The target is an SRPBCC domain-containing protein from Galactobacter valiniphilus. Its binding site is a mostly helical surface, where aromatic and aliphatic side chains lie beside exposed backbone and a few charges.

Target sequence: MDPLFSHAPEPSATPEPAPAAPAASESLTLPLAPEQAAEAVIDYLHLWWPAASVLEAQDAAGAHLWWDAEGFGAELEDGHALQLAETTEWEWPDGASLRVLAGPAEGATLTMRASGGPEGTLLAIAGDPELVREVSVSFARFMGISN

The starting design is a 94-residue minibinder: SRREEYYIYFDEGFGFVDEDSFQERFRQYAYLFPNLSPEELVRNFLYAYFLNNKFGEDTELDITIEKADGYTIAHVDIDGEEFEVRVDIEEEPP

Predicted structure:
Amino acid sequence: MDPLFSHAPEPSATPEPAPAAPAASESLTLPLAPEQAAEAVIDYLHLWWPAASVLEAQDAAGAHLWWDAEGFGAELEDGHALQLAETTEWEWPDGASLRVLAGPAEGATLTMRASGGPEGTLLAIAGDPELVREVSVSFARFMGISN
Amino acid sequence: SRREEYYIYFDEGFGFVDEDSFQERFRQYAYLFPNLSPEELVRNFLYAYFLNNKFGEDTELDITIEKADGYTIAHVDIDGEEFEVRVDIEEEPP
Repeated sequence: MDPLFSHAPEPSATPEPAPAAPAASESLTLPLAPEQAAEAVIDYLHLWWPAASVLEAQDAAGAHLWWDAEGFGAELEDGHALQLAETTEWEWPDGASLRVLAGPAEGATLTMRASGGPEGTLLAIAGDPELVREVSVSFARFMGISN
Repeated sequence: SRREEYYIYFDEGFGFVDEDSFQERFRQYAYLFPNLSPEELVRNFLYAYFLNNKFGEDTELDITIEKADGYTIAHVDIDGEEFEVRVDIEEEPP
């Protein structure tokens, strides 16, 4: 059967224009299974999320932080919830993304993705360069690994 | 003999920390890292907790672990101010 396409003999494809990508990326190798890594990110968010990123609500030090499919926020001591970011993608245990709603980092995005590998779980952290750096340092510290 | 009986006690001076919440967070941390020694659990948890939740990179945080019969004491120095965190690791008697 002959395809009727004008499938020209072009061994190299014509490159597509790429969108601007001002994102940074980091990766951490975790000594955890992917499900455990996802739990560490989400269930223990309040233990590792960098305090500087929540400083627009500086009185929220020690606040309970949460991240789920609907959003990312803090529960203040008086019981009021403060949404700090919105969730733009939620596919745990594979990954999730957020966009910061207020403060100096307003509009910044962050994606965290976990995938299994031969040395454990690779956690890829991508997005706004300063947020990626802060999150990577804080999470590596939480995990007790080099950053 | 189980490692699930961790009790954390603070000296006064850490009024910004809810001790019950701290205790629960440490137990959760210990579940994540079942292969760490008690000293490693305490050191790593305290470093992450204080630096991630309270202070930036300019903070001088020093943690010295002392192991005693049936418990671990972390001597925490934050910018020259010392605290003790005591972690009881033994299973409670029946």

The binder's first helix lies against target Ala40, Tyr44, His46, Leu47 and Phe142, while its second reaches Trp48, Ser138, Arg141 and Phe142. All structures and binding changes here are computed, not measured in the lab. Each mutant is made from and compared with the best design so far, called the template.

## Mutant 1: L51E

Binder Leu51, in the second helix, rests against target Arg141. Our model estimates that L51E sharply diminishes binding, and it finds no reliable bound arrangement. Glutamate might seem a natural partner for arginine, but this position may need nonpolar contact with the arginine's long stem.

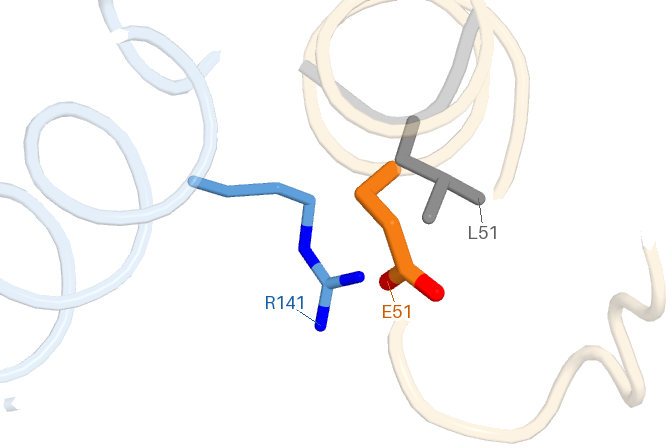
L51E beside target Arg141, with the old side chain in gray, the new one in orange and target residues in blue. Each close-up shows one of several predicted models, with close polar atoms joined by dashes; the discussion ignores those that don't recur across predictions.

## Mutant 2: E57D

Binder Glu57 sits in a loop and makes no lasting target contact. With E57D, predicted affinity improves over the template. Asp57 forms a salt bridge with target Arg141, probably because the shorter side chain holds the same charge in a better spot. This becomes the template.

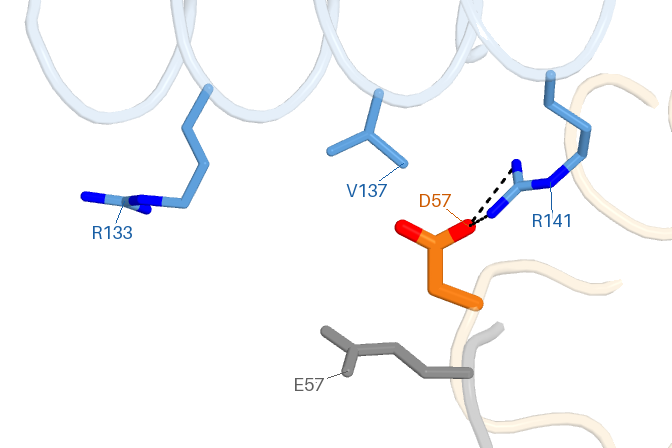
E57D with target Arg133, Val137 and Arg141.

## Mutant 3: R25F, L32G, N52T, N53F

Binder Arg25 and Asn53 hydrogen-bond to the backbone of target His46. Binder Leu32 covers target Ala40, Tyr44 and Phe142, and binder Asn52 bonds to target Trp48, Ala51, Ser138 and Arg141. Together, the substitutions are predicted to be strongly affinity-reducing, and the binder cannot be placed with confidence. Polar and nonpolar contacts are disturbed at once, so no single change can be blamed.

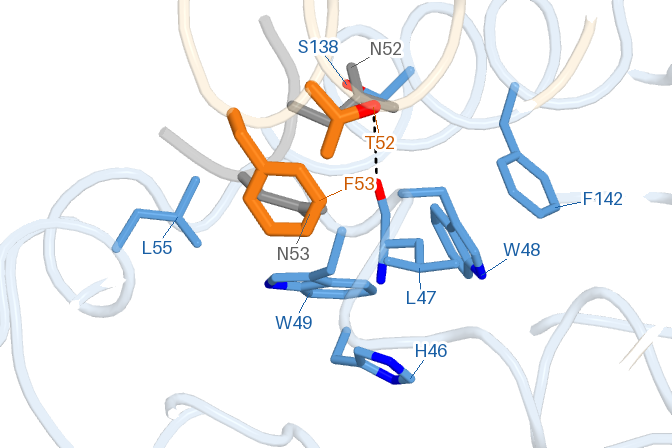
N52T and N53F near target His46, Leu47, Trp48 and Ser138.

## Mutant 4: Q28V

In the first helix, binder Gln28 leans on target Tyr44 and hydrogen-bonds to His46. The model estimates that Q28V greatly weakens binding, leaving the complex uncertain. Valine's side chain cannot supply that bond, and its branched shape suits helices less well, so either could contribute.

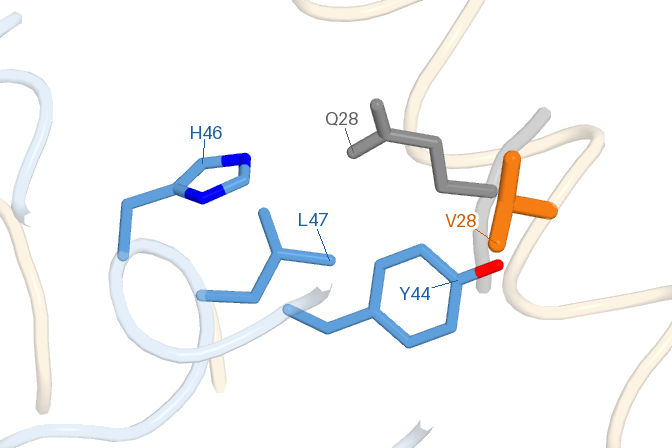
Q28V with target Tyr44, His46 and Leu47.

## Mutant 5: N53F

Binder Asn53, in the second helix, bonds to the backbone of target His46. With N53F alone, predicted affinity falls below the template's. The ring touches target Ala60, and binder Gln28 gains a backbone bond with target Tyr44, but binder Asn52 loses its bond to target Trp48. A bulky neighbor may unsettle Asn52.

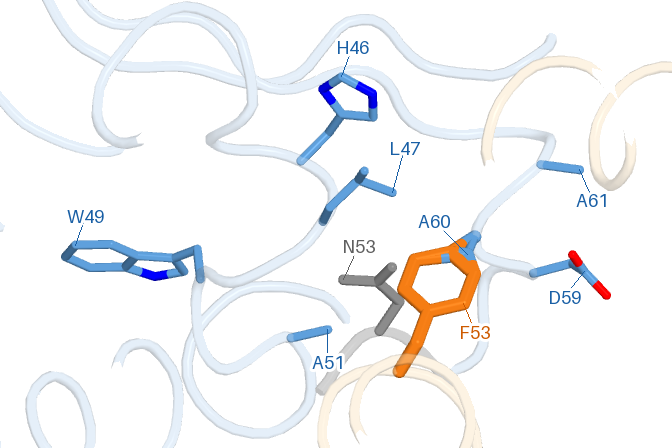
N53F near target His46, Leu47 and Ala60.

## Mutant 6: N52V

Binder Asn52 hydrogen-bonds to the backbone of target Trp48, Ala51 and Ser138, and to the Ser138 and Arg141 side chains. N52V is computed to be a strongly affinity-reducing change, with no dependable complex. Asparagine's amide both donates and accepts hydrogen bonds, and valine probably leaves its partners unsatisfied.

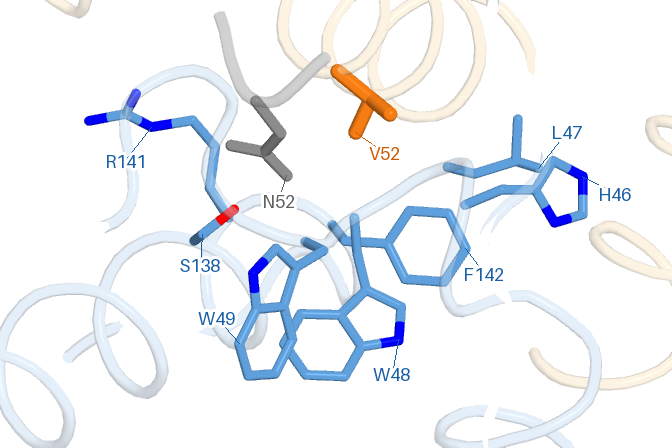
N52V near target Trp48, Ser138 and Arg141.

## Mutant 7: L32F

Binder Leu32, in the first helix, sits on target Ala40, Tyr44 and Phe142. Our model estimates that L32F greatly boosts binding. Phenylalanine keeps those contacts and also reaches target Leu32 and Glu39, suggesting that its ring fills a patch leucine only partly covers.

Elsewhere, binder Tyr29 gains contact with target Leu47, and binder Arg25 and Tyr49 with target Ala61, while binder Gln28 stops leaning on target Tyr44. L32F joins E57D in the template.

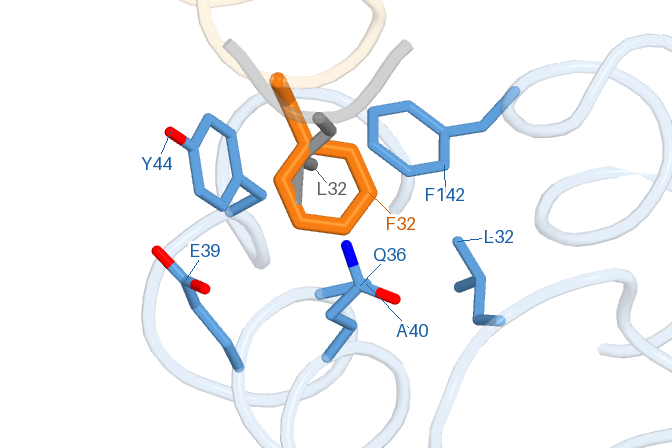
L32F with target Leu32, Glu39, Ala40, Tyr44 and Phe142.

## Mutant 8: L51P

Binder Leu51 lies along target Arg141. With L51P, predicted affinity drops far below the template's, and no convincing complex emerges. Proline gives up leucine's reach and lacks the backbone NH that a helix needs, so it may damage both the contact and the helix.

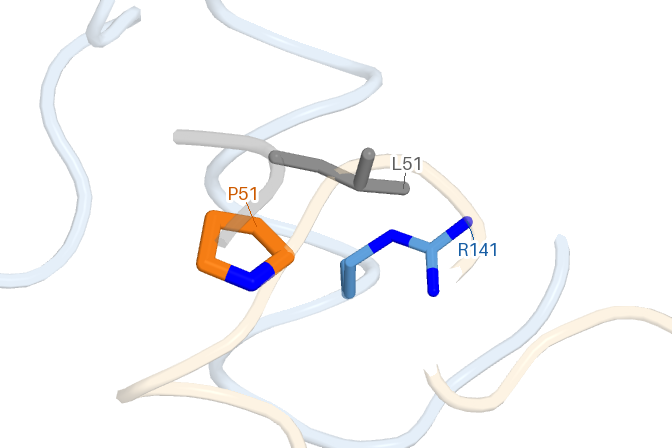
L51P beside target Arg141.

## Mutant 9: E4F, Q28E, A48V, D58K

Binder Glu4, in a strand, and Asp58, in a loop, have no stable target contacts. Binder Gln28 bonds to target His46, and binder Ala48 only grazes target Leu47, Arg141 and Phe142. The combination is predicted to enhance affinity.

Val48 now sits snugly against those same residues, Glu28 keeps the His46 bond, and binder Asn52 gains a bond to the backbone of target Leu47. Phe4 and Lys58 make no lasting contacts. Better filling at position 48 is a plausible cause, but it is not tested alone. All four substitutions enter the template.

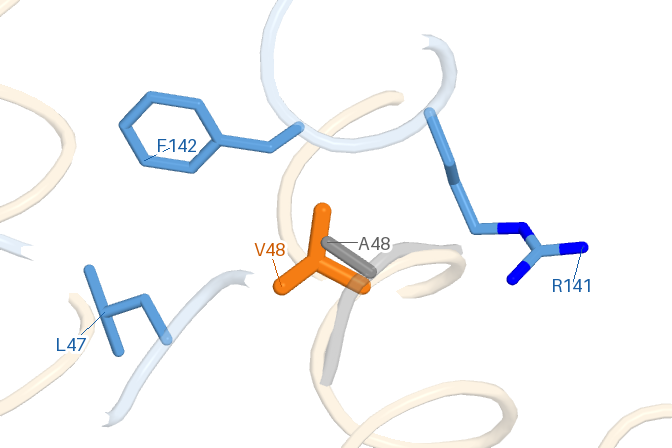
A48V with target Leu47, Arg141 and Phe142.

## Mutant 10: S21D, E28Q, Y47M, N52Q

Binder Ser21 brushes target Gly62, and binder Glu28 bonds to target His46. Binder Tyr47 rests on target Arg141, while binder Asn52 holds its hydrogen-bond network. The model estimates that these substitutions greatly diminish binding.

Gln28 and Met47 preserve the old contacts, and Asp21 has no steady partner. Gln52 keeps much of the network but loses the bonds to target Leu47 and Ala52. Binder Arg25 also lets go of target Ala63, and binder Tyr29 of target Leu47. Glutamine's extra length may shift the interface, though the other changes could matter too.

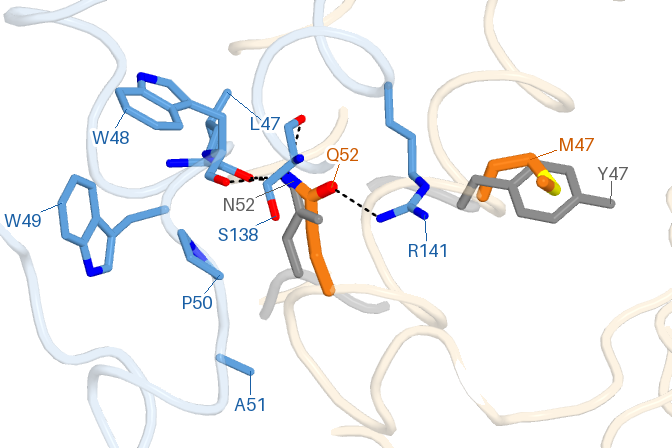
N52Q and Y47M near target Leu47, Trp48, Ser138 and Arg141.

## Mutant 11: Y29D

Binder Tyr29, in the first helix, contacts target Leu47 and Phe142 and bonds to the latter's backbone. With Y29D, predicted affinity falls steeply and the binder's placement becomes unreliable. Aspartate probably fails because it puts a short, charged group where a ring covers nonpolar surface.

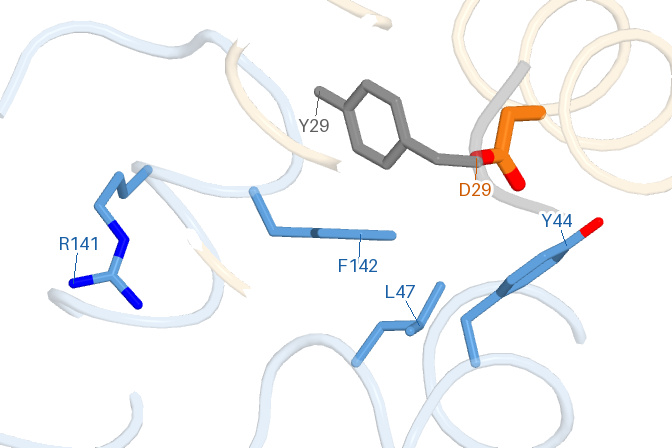
Y29D near target Leu47 and Phe142.

## Mutant 12: S21A, Y31F, F33Y, F55Y

Binder Ser21, Tyr31 and Phe55 lightly touch target Gly62, Tyr44 and Ala52, respectively. Binder Phe33, in a loop, lies on target Phe142 and Met143. The set is computed to reduce affinity greatly.

Tyr33 bonds to the backbone of target Phe142 and Met143, while the other new residues make little contact. Meanwhile, binder Tyr29 loses its Phe142 bond and Leu47 contact, and binder Phe32 slips off target Leu32. The new hydroxyl may compete with Tyr29, although this mutant cannot isolate that effect.

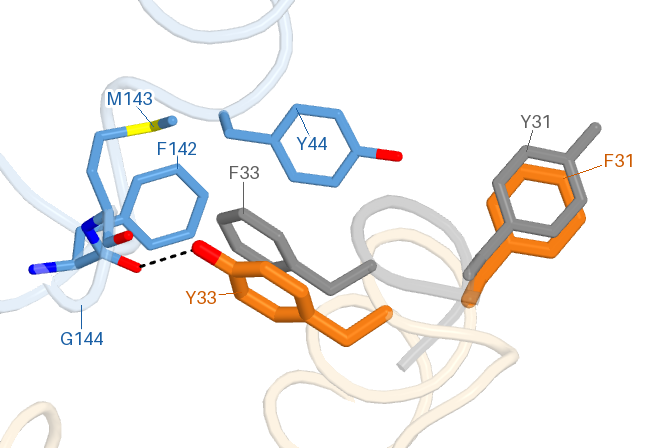
F33Y and Y31F near target Tyr44, Phe142 and Met143.

## Mutant 13: E28K, F45L, L51F, N53H

Binder Glu28 bonds to target His46, and binder Leu51 rests on target Arg141. Binder Phe45 skims target Leu47, whose backbone bonds to binder Asn53. Our model estimates that this set severely weakens binding, and it gives no trustworthy complex. The charge reversal at 28 or the rings at 51 and 53 could be responsible, but there are no contacts to decide from.

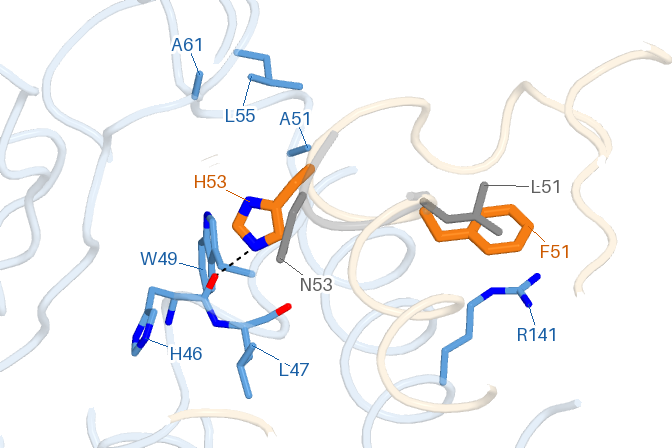
N53H and L51F near target His46, Leu47 and Arg141.

## Mutant 14: N53V

In this template, binder Asn53 bonds to the backbone of target Leu47. With N53V, predicted affinity stays about the same. Valine trades the bond for nonpolar contact with Leu47. Binder Glu28 gains a backbone bond with target Tyr44, while binder Arg25 loses its bonds to target His46 and Ala63. Compact size seems to matter more at 53 than polarity. The template keeps Asn53.

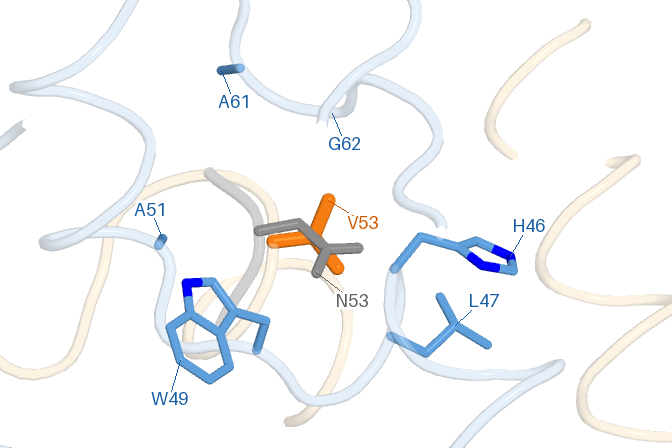
N53V near target His46, Leu47 and Ala61.

## Mutant 15: Y29E, N44H, V48T, L51M

Binder Tyr29 and Val48 both contact target Leu47 and Phe142, and binder Val48 and Leu51 meet target Arg141. Binder Asn44 just reaches target Gly144. The combination is predicted to be strongly affinity-reducing.

Glu29 hardly meets Tyr29's former partners, Thr48 retains only Phe142, and binder Phe32 loses target Leu32 and Glu39. Met51 holds on to Arg141, and His44 bonds to the Phe142 backbone. Thinner nonpolar coverage is a likely cause, consistent with Y29D, though the blame cannot be divided.

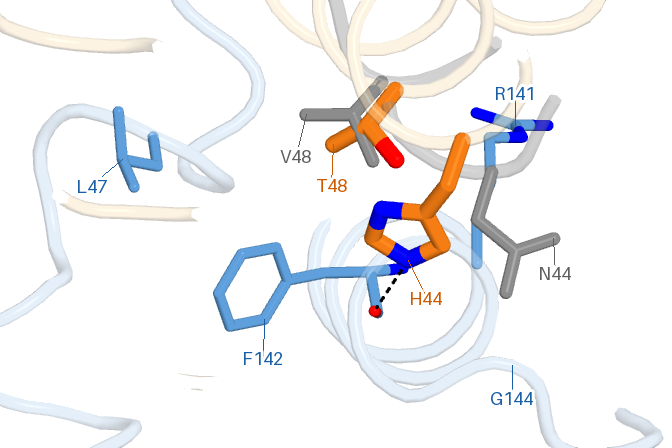
V48T and N44H with target Leu47, Arg141, Phe142 and Gly144.

## Mutant 16: F32W

Binder Phe32 spans target Leu32, Glu39, Ala40, Tyr44 and Phe142. The model estimates that F32W diminishes binding. Tryptophan keeps these contacts and adds target Gln36, and binder Glu28 and Tyr31 gain contacts too. However, binder Tyr29 loses its Leu47 contact and Phe142 bond, and binder Phe33 leaves target Phe142. The larger ring apparently fits at its neighbors' expense.

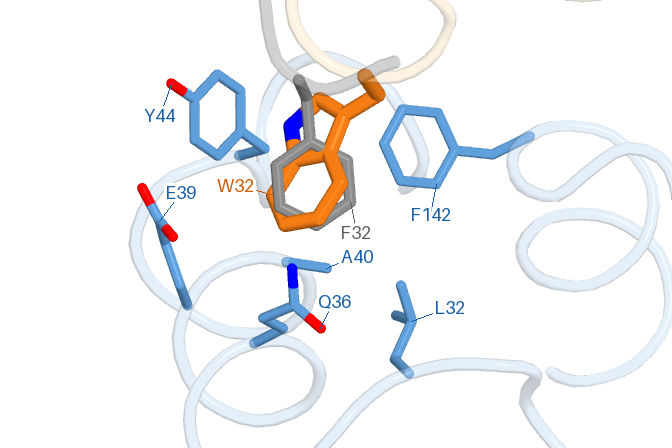
F32W with target Leu32, Gln36, Glu39, Ala40, Tyr44 and Phe142.

## Mutant 17: E28T, L51P, F55M, G56A

Binder Glu28 bonds to target His46, and binder Leu51 meets target Arg141. Binder Phe55 and Gly56 make glancing contact around target Ala52. With these substitutions, predicted affinity drops sharply and the bound arrangement is uncertain. L51P is damaging by itself in mutant 8, so it may suffice to explain this result.

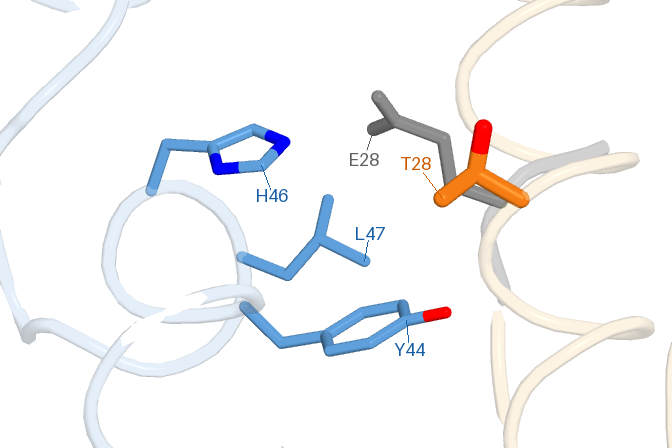
E28T laid onto the earlier design's pose, with target Tyr44, His46 and Leu47.

## Mutant 18: N53Y

Binder Asn53 hydrogen-bonds to the backbone of target Leu47. N53Y is computed to be a strongly affinity-reducing change. Tyrosine bonds to the backbone of target His46 and lies against Leu47, so the contacts do not explain the loss. Together with N53F and N53V, it suggests that large rings fit poorly here.

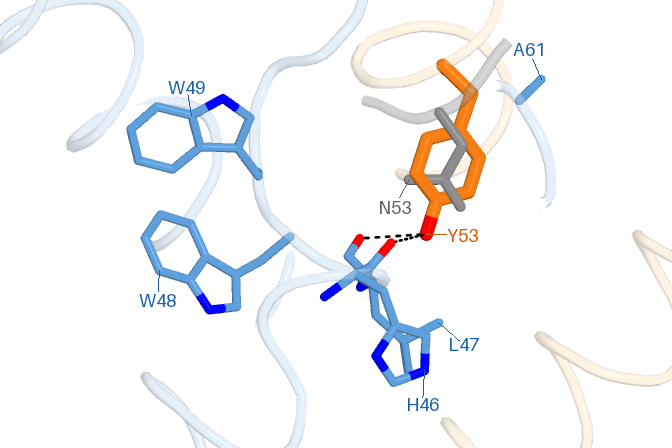
N53Y near target His46, Leu47 and Ala61.

## What this target wants

The best design is mutant 9, carrying E4F, Q28E, L32F, A48V, E57D and D58K. It has a confidently modeled interface and is predicted to bind far better than the start.

Final sequence: SRRFEYYIYFDEGFGFVDEDSFQERFREYAYFFPNLSPEELVRNFLYVYFLNNKFGDKTELDITIEKADGYTIAHVDIDGEEFEVRVDIEEEPP

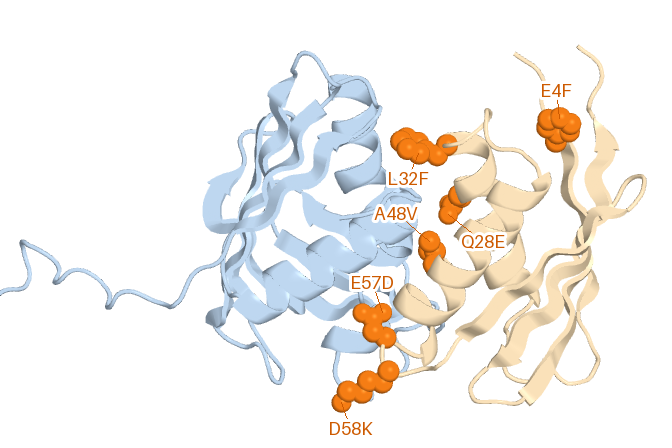
The final complex, with the target in pale blue, the binder in pale orange and side chains that differ from the start as orange spheres.

The predictions favor nonpolar coverage around target Tyr44, Leu47 and Phe142. At binder position 32, phenylalanine suits better than leucine or tryptophan. Binder Tyr29 supplies both a ring and a bond to the target backbone. Binder Phe33 and Val48 complete the patch, though their support comes only from combined substitutions.

The favored polar contacts are binder Asn52 bonding to the target backbone around Trp48 and Ser138, and glutamate or glutamine at binder position 28 bonding to target His46. Binder Arg25 adds backbone bonds nearby. Target Arg141 is best met by binder Leu51 alongside it and binder Asp57 pairing with its charge.

In the binder, the predictions argue against acids at 29 and 51, proline at 51, valine at 28 or 52, and large rings at 53, where compact asparagine or valine will do. Extra contacts are not expected to help when they displace those of Tyr29, Phe32 or Asn52.